Interviewer: Which surface does this nanobody cover on its target, a bacterial YdhG-like domain-containing protein?

The target sequence is: MAKFESVEDYLNSLESPKHETLRAVIRAIETHFPEAEFKLAWNVPQVQIQGKYVFGMSAAKNHLSLAPWSEAVMAELAPRLAGYETTKGLIRIPVDWDVDQQLIADMISARMAELGI

The starting binder is: EVQLVESGGGLVQPGGSLRLSCAASGFTFEDYFMSWVRQAPGKGLEWVATIGDEADVLDYVDSVQGRFTISRDNAKKSLYLQMNSLRAEDTAVYYCARVPYDNPDPDSSFDKRGQGTLVTVSS

Computed backbone of the complex, before any changes:
């Protein structure tokens, strides 16, 4: 896999509808957290707030993955995640997900609270 | 108990190849991102590569990009590193490492590693 140069470069590598869905995820984050900074780490998009990693996203063959980078956040929001396939640290969403902006905002807010920011 | 056991190291000439393996047990391997890290003689630990739980996240340190390939087999609970075009500066003890989800930092973090396997690249 080629090393991407930017989040834009990563997104441009994706086929529809993954491309549009992840852009919608990013727009939701920008709307709710105007201070969020987007960068690549592990060659996938990551979100930092006040210099700390609070959220990540990636595209797999048949789904997308979102991560608040916290097992505790995943556990706290578990009732909201019942309809999704999850791991201890990731939620898997359909490639054409109707983006649940409030869920994303709640994950990032809980992660920020965990980090004291 | 979490266990990570590396194998496949050895002595190889510059330009040669080796394939490292890591057998995992004592945890749900398929739920975790995994990394290879290495320690050259007299140096600190250096991150080499990370692979996501379904191989959908792949990244390498610049010095090995295009020469090394990280892979995993979740059914066999195993992590691999194919190392091609080896150079003297690749000489190190290589460790299989588990990425924590409690406070991940893509630049430095892991919570468990094995005992390592020595790779020596010498002419």
């Amino acid at each position: 896999m080629a090393k991407f140069e930017s989040v834009e470069d990563y997104l441009n590598s994706l086929e529809s509808p993954k491309h549009e869905t992840l852009r919608a995820v990013i727009r939701a984050i920008e709307t709710h957290f105007p201070e969020a900074e987007f960068k690549l780490a592990w060659n996938v998009p990551q979100v930092q707030i006040q210099g700390k990693y609070v959220f990540g996203m990636s595209a797999a063959k048949n789904h997308l993955s979102l991560a608040p980078w916290s097992e505790a956040v995943m556990a706290e929001l578990a009732p909201r995640l019942a309809g999704y396939e999850t791991t201890k640290g990731l939620i898997r969403i359909p490639v054409d997900w109707d983006v649940d902006q409030q869920l994303i905002a709640d994950m990032i807010s809980a992660r920020m609270a965990e980090l004291g920011i | 108990e979490v266990q990570l056991v590396e194998s496949g190291g050895g002595l190889v000439q510059p330009g040669g190849s080796l394939r490292l393996s890591c057998a995992a047990s004592g945890f749900t391997f398929e739920d975790y991102f995994m990394s290879w890290v290495r320690q050259a003689p007299g140096k600190g630990l250096e991150w080499v590569a990370t692979i996501g739980d379904e191989a959908d996240v792949l990244d390498y340190v610049d010095s090995v990009q295009g020469r090394f390939t990280i892979s995993r087999d979740n059914a066999k609970k195993s992590l691999y590193l194919q190392m091609n075009s080896l150079r003297a500066e690749d000489t190190a003890v290589y460790y299989c490492a588990r990425v924590p989800y409690d406070n991940p930092d893509p630049d430095s973090s892991f919570d468990k590693r094995g005992q390592g396997t020595l790779v020596t690249v010498s002419s």

Designer: It covers strands and loops around target W42 and W69, flanked by the positively charged K3 and R92. Numbering runs sequentially along each chain, without an antibody scheme. All structures and outcomes here are computed rather than measured.

Interviewer: Take F33D, E54D, D56N and D59I. Binder F33 touches target W42, W69 and L90, while the three acids engage target R92, S58 and K3, respectively. Does binding improve or worsen?

Designer: It is predicted to worsen greatly, with no reliable pose. Losing aromatic packing and a salt bridge together may explain that.

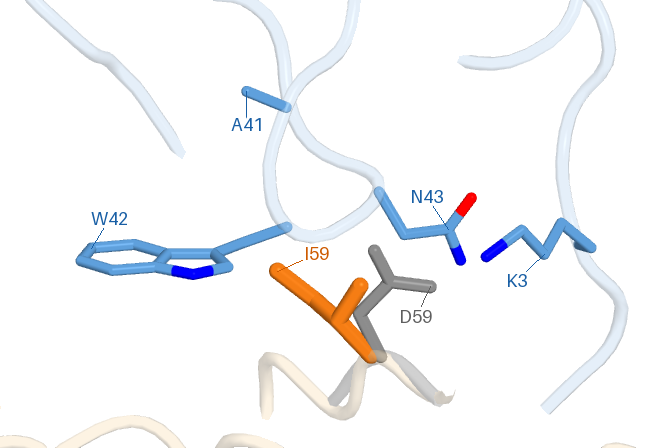
D59I is overlaid on the parent pose near target K3, W42 and N43, with the old side chain gray, the new orange and the target blue. In every panel, a dashed line is a polar contact in that particular model; only those that persist from model to model count as bonds in the text.

Interviewer: How do D56I, Y101R, P106S and D107E alter recognition? D56 hydrogen-bonds to target S58, Y101 lies against target W69, P106 meets target A41, W42 and Y53, and D107 grazes that tyrosine.

Designer: Predicted recognition worsens sharply. R101 forms a salt bridge with target E71 but leaves W69, and S106 hardly reaches the target. The new charge pair probably cannot replace the lost ring packing.

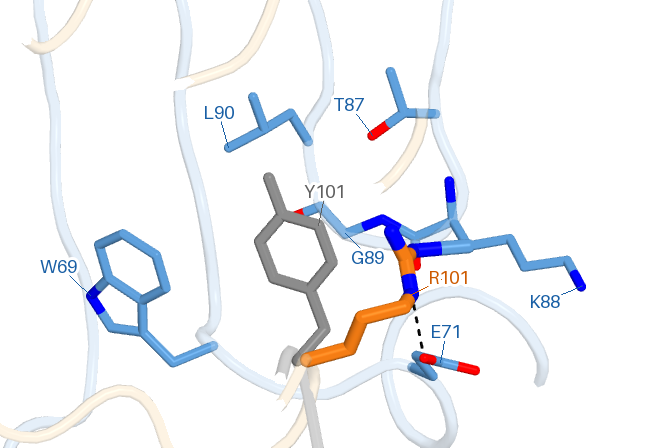
Y101R is shown with target W69, E71 and K88.

Interviewer: Are Y32H, T50V, E54D and D56I favourable? The old residues respectively brush target K88, touch W42, engage H63 and R92, and hydrogen-bond to S58.

Designer: Unfavourable, by prediction. The shorter D54 still pairs with target R92, but the hydrogen bonds to target H63 and S58 disappear, which may contribute.

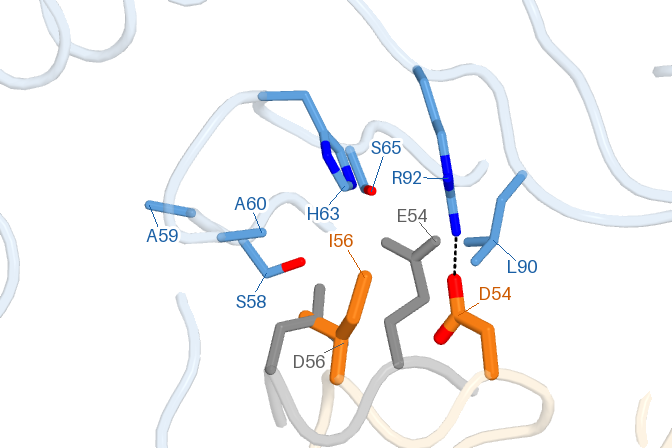
D56I and E54D are shown with target S58, H63 and R92.

Interviewer: Consider D31N, Y32L, V57L and D59F. D31 and Y32 border target T87 and K88, V57 touches target W42 and V44, and D59 bonds with target K3 and N43. Is binding tighter or looser?

Designer: Much looser in the prediction, with no dependable pose to inspect. Phenylalanine cannot make the aspartate's polar bonds, which is one possible cause.

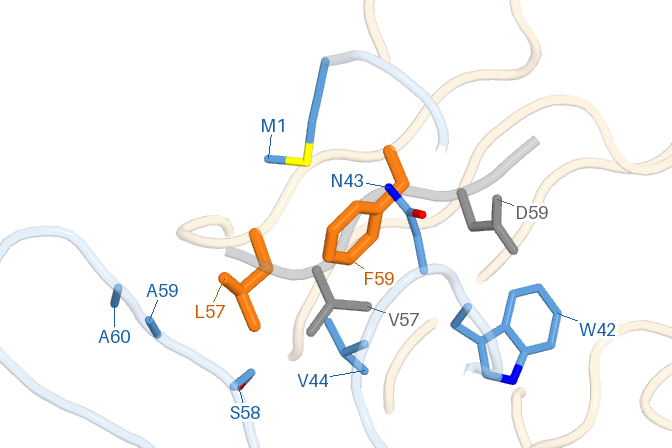
D59F and V57L are shown with target W42, N43 and V44.

Interviewer: Do F33I, D59E, Y101F and D107Y enhance binding? Both old aromatics touch target W69, D59 pairs with target K3, and D107 skims target Y53.

Designer: No, predicted binding falls steeply. The pose is uncertain, so contacts cannot identify the cause.

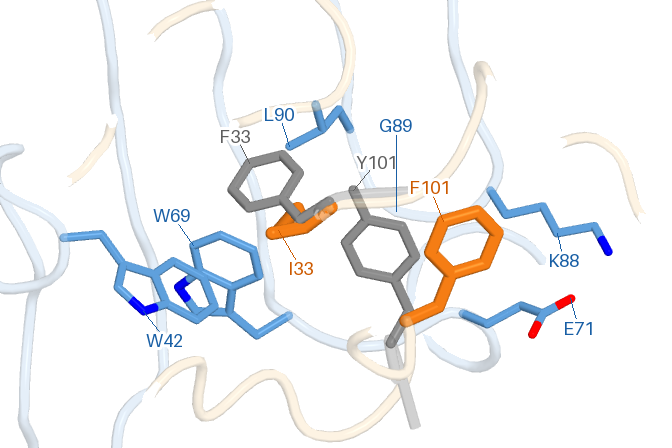
Y101F and F33I are overlaid on the parent pose near target W42, W69 and L90.

Interviewer: Do D56E, L58T, P104I and D107P improve or worsen binding? D56 contacts target S58 and A60, P104 rests on target W69, and the other two make only glancing contact.

Designer: They improve predicted binding, and this variant becomes the parent sequence. I104 reaches both target W42 and W69. That wider hydrophobic contact may outweigh lost hydrogen bonds to target S58 and W42, though no change is isolated.

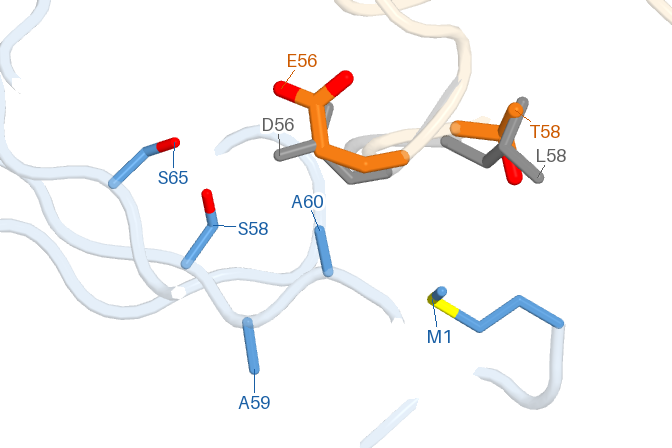
D56E and L58T are shown with target M1, S58 and A60.

Interviewer: How does D102G alter recognition? The backbone of D102 hydrogen-bonds to target R111.

Designer: Predicted recognition is about unchanged, so the parent sequence stays. Glycine keeps that bond and adds one to the backbone of target W69. The acidic side chain seems dispensable.

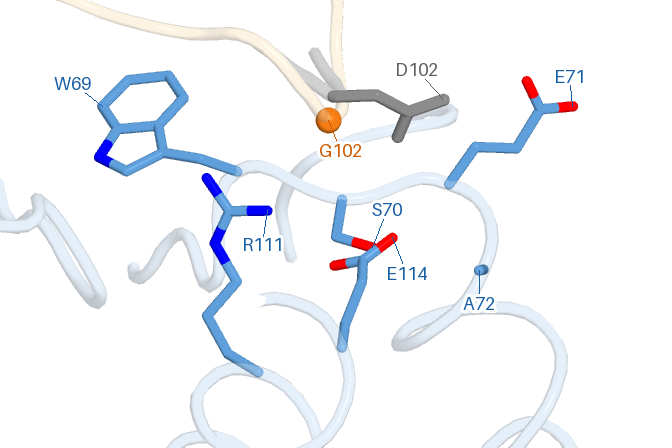
D102G is shown with target W69, E71 and R111.

Interviewer: Are F33L, Y101W and P107L favourable? F33 touches target W42, W69 and L90, Y101 touches target W69, K88 and G89, and P107 grazes target W42.

Designer: They are computed to be strongly unfavourable. L33 retains only target W42, and L107 has no stable contact. W101 still packs broadly, so thinner packing at 33 is a plausible contributor.

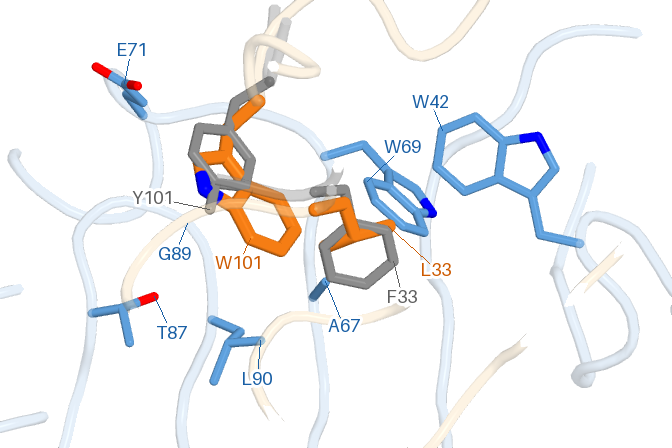
Y101W and F33L are shown with target W42, W69 and L90.

Interviewer: Does Y101P alone, replacing that same tyrosine against target W69, K88 and G89, bind more tightly or more loosely?

Designer: Far more loosely, as modelled. Proline trades those contacts for target E71, and binder P106 loses target A41. Proline probably both removes useful aromatic surface and reshapes CDR3, the third binding loop.

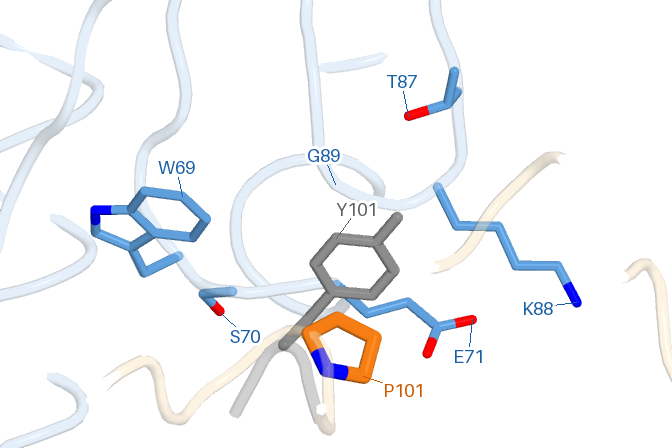
Y101P is shown with target W69, E71 and K88.

Interviewer: Does V57S enhance binding? This CDR2 valine sits against target V44.

Designer: Yes, it enhances predicted binding and joins the parent sequence. Serine itself makes little contact, but binder T58 and D59 gain hydrogen bonds to target N43 and W42, although some packing elsewhere is lost. A smaller side chain may let the loop settle closer.

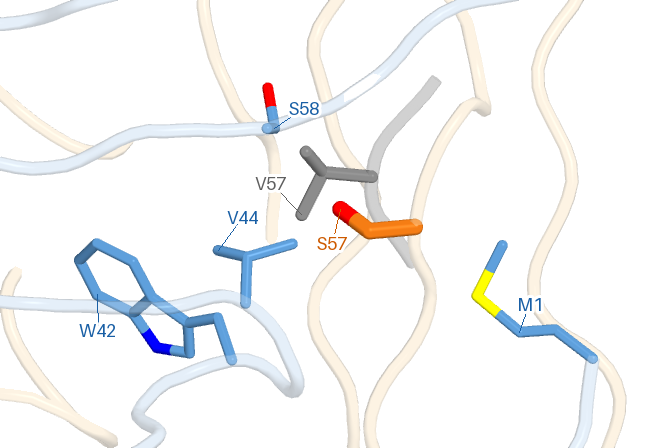
V57S is shown with target M1, W42 and V44.

Interviewer: Do S57I, T58V and P106V improve or worsen binding? S57 skims target V44, the T58 backbone bonds to target N43, and P106 meets target A41, W42 and Y53.

Designer: They worsen predicted binding greatly. I57 adds packing and V106 keeps proline's partners, but the bond from position 58 disappears. Backbone placement may matter more here than extra hydrophobic contact.

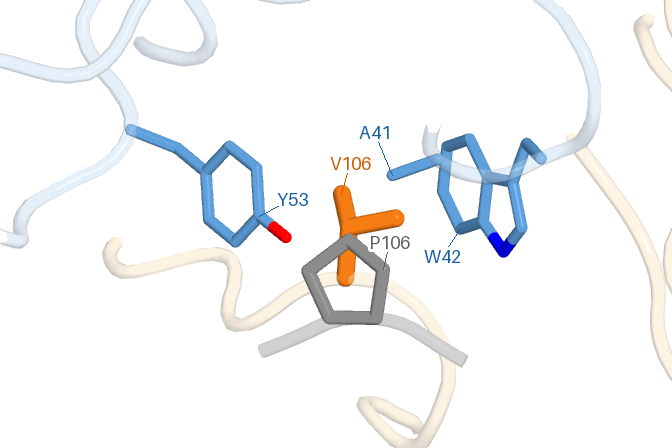
P106V is shown with target A41, W42 and Y53.

Interviewer: How do E56D, T58I, D102T and P106E alter recognition? E56 touches target A59 and A60, T58 bonds to target N43, D102 contacts target S70 and E71, and P106 covers target A41, W42 and Y53.

Designer: Modelled recognition is much worse. D56 regains the bond to target S58, but E106 makes no lasting contact. A charged, flexible side chain probably suits that hydrophobic patch poorly.

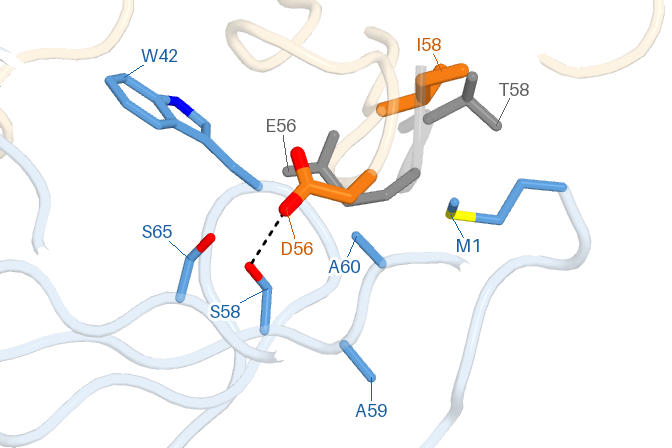
E56D and T58I are shown with target W42, S58 and A60.

Interviewer: Are E30S, F33W and D102G favourable? E30 grazes target R92, F33 now rests only on target W42, and D102 lies near the like-charged target E71 and E114.

Designer: Favourable in the prediction, and all three enter the parent sequence. W33 spans target W42, V44, W69 and L90, while the G102 backbone bonds to target W69 and R111. The larger ring and reduced repulsion may both help, though D102G alone looks neutral in the earlier parent sequence.

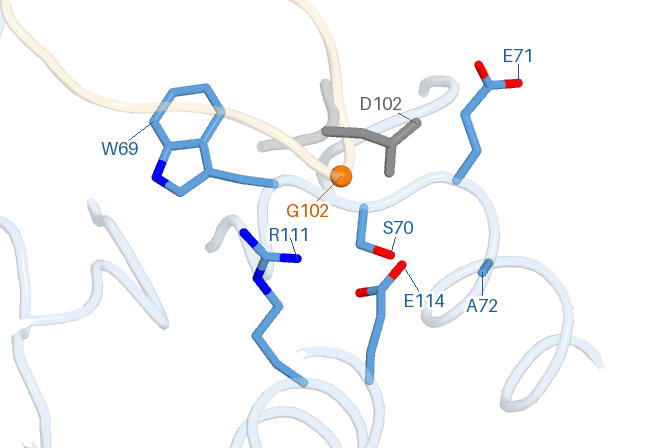
D102G is shown with target W69, E71, R111 and E114.

Interviewer: With E54H, E56Q and T58W, is binding tighter or looser? E54 engages target H63 and R92, E56 touches target A60, and T58 bonds to target N43.

Designer: It is expected to be far looser. H54 hydrogen-bonds to target R92 without the salt bridge, and W58 exchanges its backbone bond for contact with target M1. Removing acids near an arginine may be part of the cost.

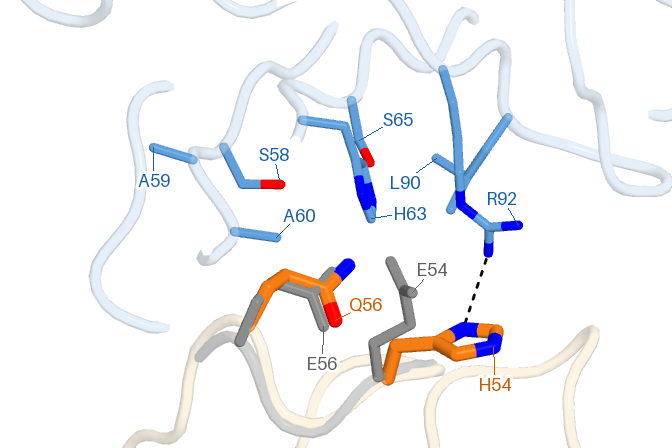
E56Q and E54H are shown with target A60, H63 and R92.

Interviewer: Does D105G enhance binding? D105 only brushes target Y53.

Designer: No, it greatly reduces predicted binding. Binder I104 gains target Q46 and M57, while CDR1 loses contacts with target K88 and W69. The aspartate may help hold CDR3 in a shape that flexible glycine cannot maintain.

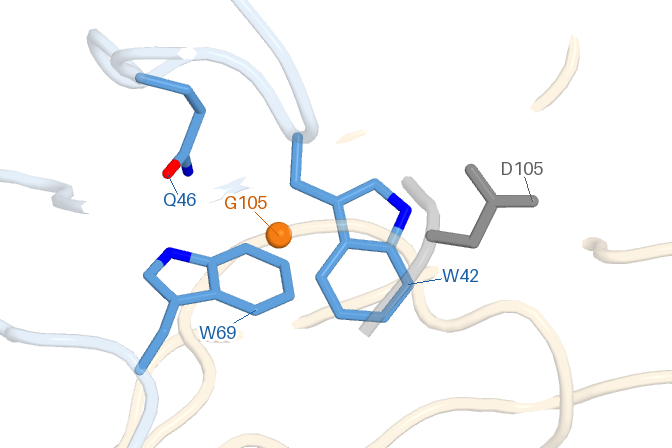
D105G is shown near target W42, Q46 and W69, with the old binder overlaid on the new pose.

Interviewer: Does S57F improve or worsen binding? S57 now hydrogen-bonds to the backbone of target W42.

Designer: It worsens predicted binding severely. The ring touches target M1, W42 and V44, but the hydrogen bond goes, as do the CDR1 contacts with target K88. Bulk here probably shifts how the binder sits.

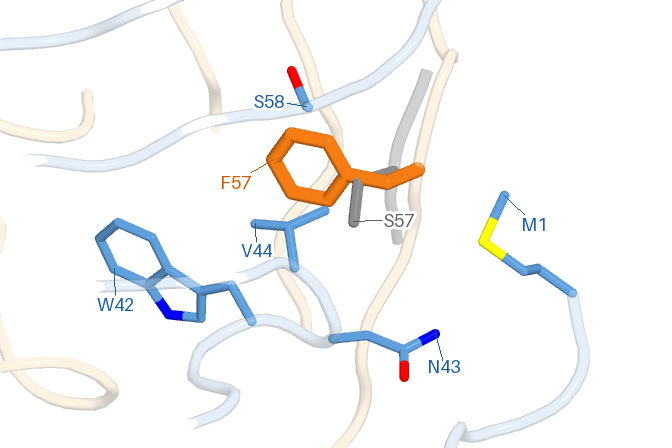
S57F is shown with target M1, W42 and V44.

Interviewer: How does V99L alter recognition? V99, in CDR3, lies against target W42.

Designer: Computed recognition worsens. Leucine still touches that tryptophan, while binder I104 loses target Y53. The longer side chain may nudge the loop, but the contacts explain little.

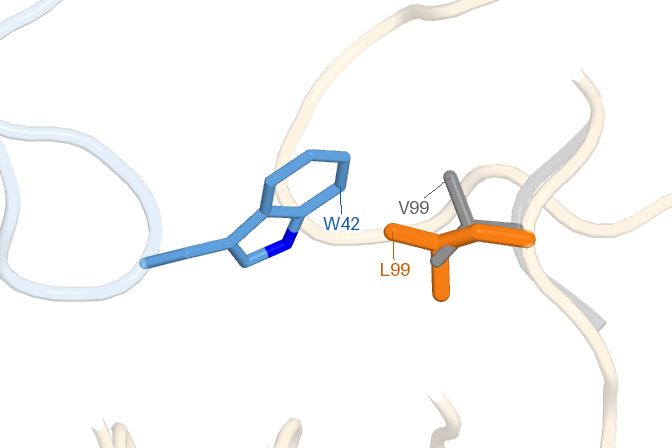
V99L is shown with target W42.

Interviewer: Are Y32F, S57H and I104Y favourable? Y32 touches target K88, S57 bonds to target W42, and I104 contacts target W42, Y53 and W69.

Designer: Strongly unfavourable, by prediction. H57 and Y104 reach additional residues, but positions 57 and 107 lose their hydrogen bonds to target W42. Crowding is a possible reason, though the changes cannot be separated.

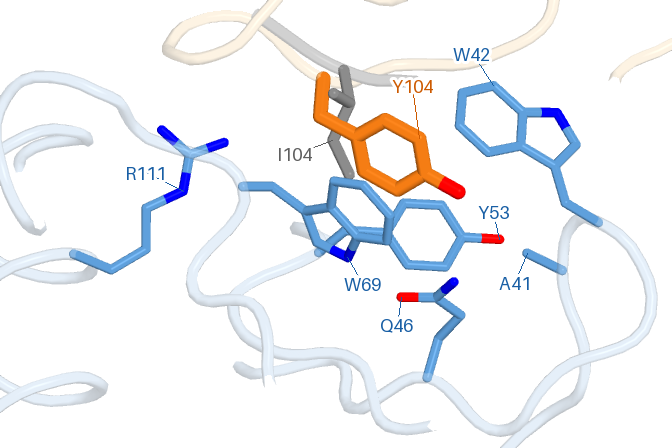
I104Y is shown with target W42, Q46, Y53 and W69.

Interviewer: Which design comes out best overall?

Designer: The one carrying E30S, F33W, D56E, V57S, L58T, D102G, P104I and D107P. It is predicted to bind far better than the start, with a confidently modelled interface.

Its sequence is: EVQLVESGGGLVQPGGSLRLSCAASGFTFSDYWMSWVRQAPGKGLEWVATIGDEAESTDYVDSVQGRFTISRDNAKKSLYLQMNSLRAEDTAVYYCARVPYGNIDPPSSFDKRGQGTLVTVSS

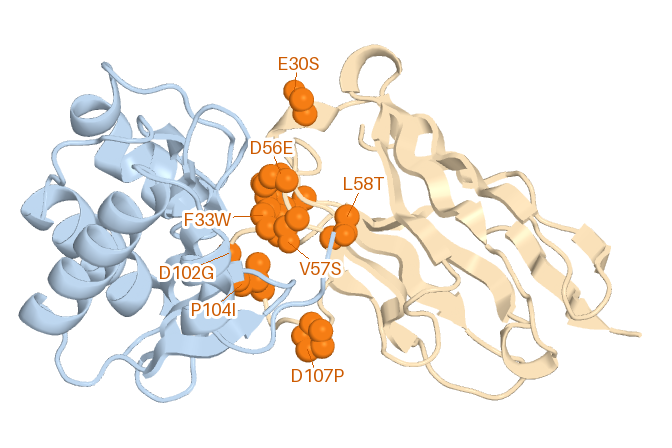
The final complex shows the target in pale blue and the binder in pale orange, with changed side chains as orange spheres.

Interviewer: What does this target want from a binder?

Designer: The predictions favour closely fitted hydrophobic packing around target W42 and W69. On the binder, that means large aromatics at 33 and 101, valine at 99, isoleucine at 104 and proline at 106, supported by framework W47. Around this core, they favour acids at binder 53 and 54 facing target R92, and at 59 facing target K3. Binder 57 does best as a small serine, with CDR2 hydrogen-bonding along target W42 and N43.

They disfavour bulk at binder 57, leucine at 99, proline at 101 and glycine at 105, even where new contacts appear. Those warnings rest on single changes. The preferences at 33, 54, 59, 104 and 106 come from combined changes and are less certain, and the roles of 47 and 53 are inferred from contacts alone.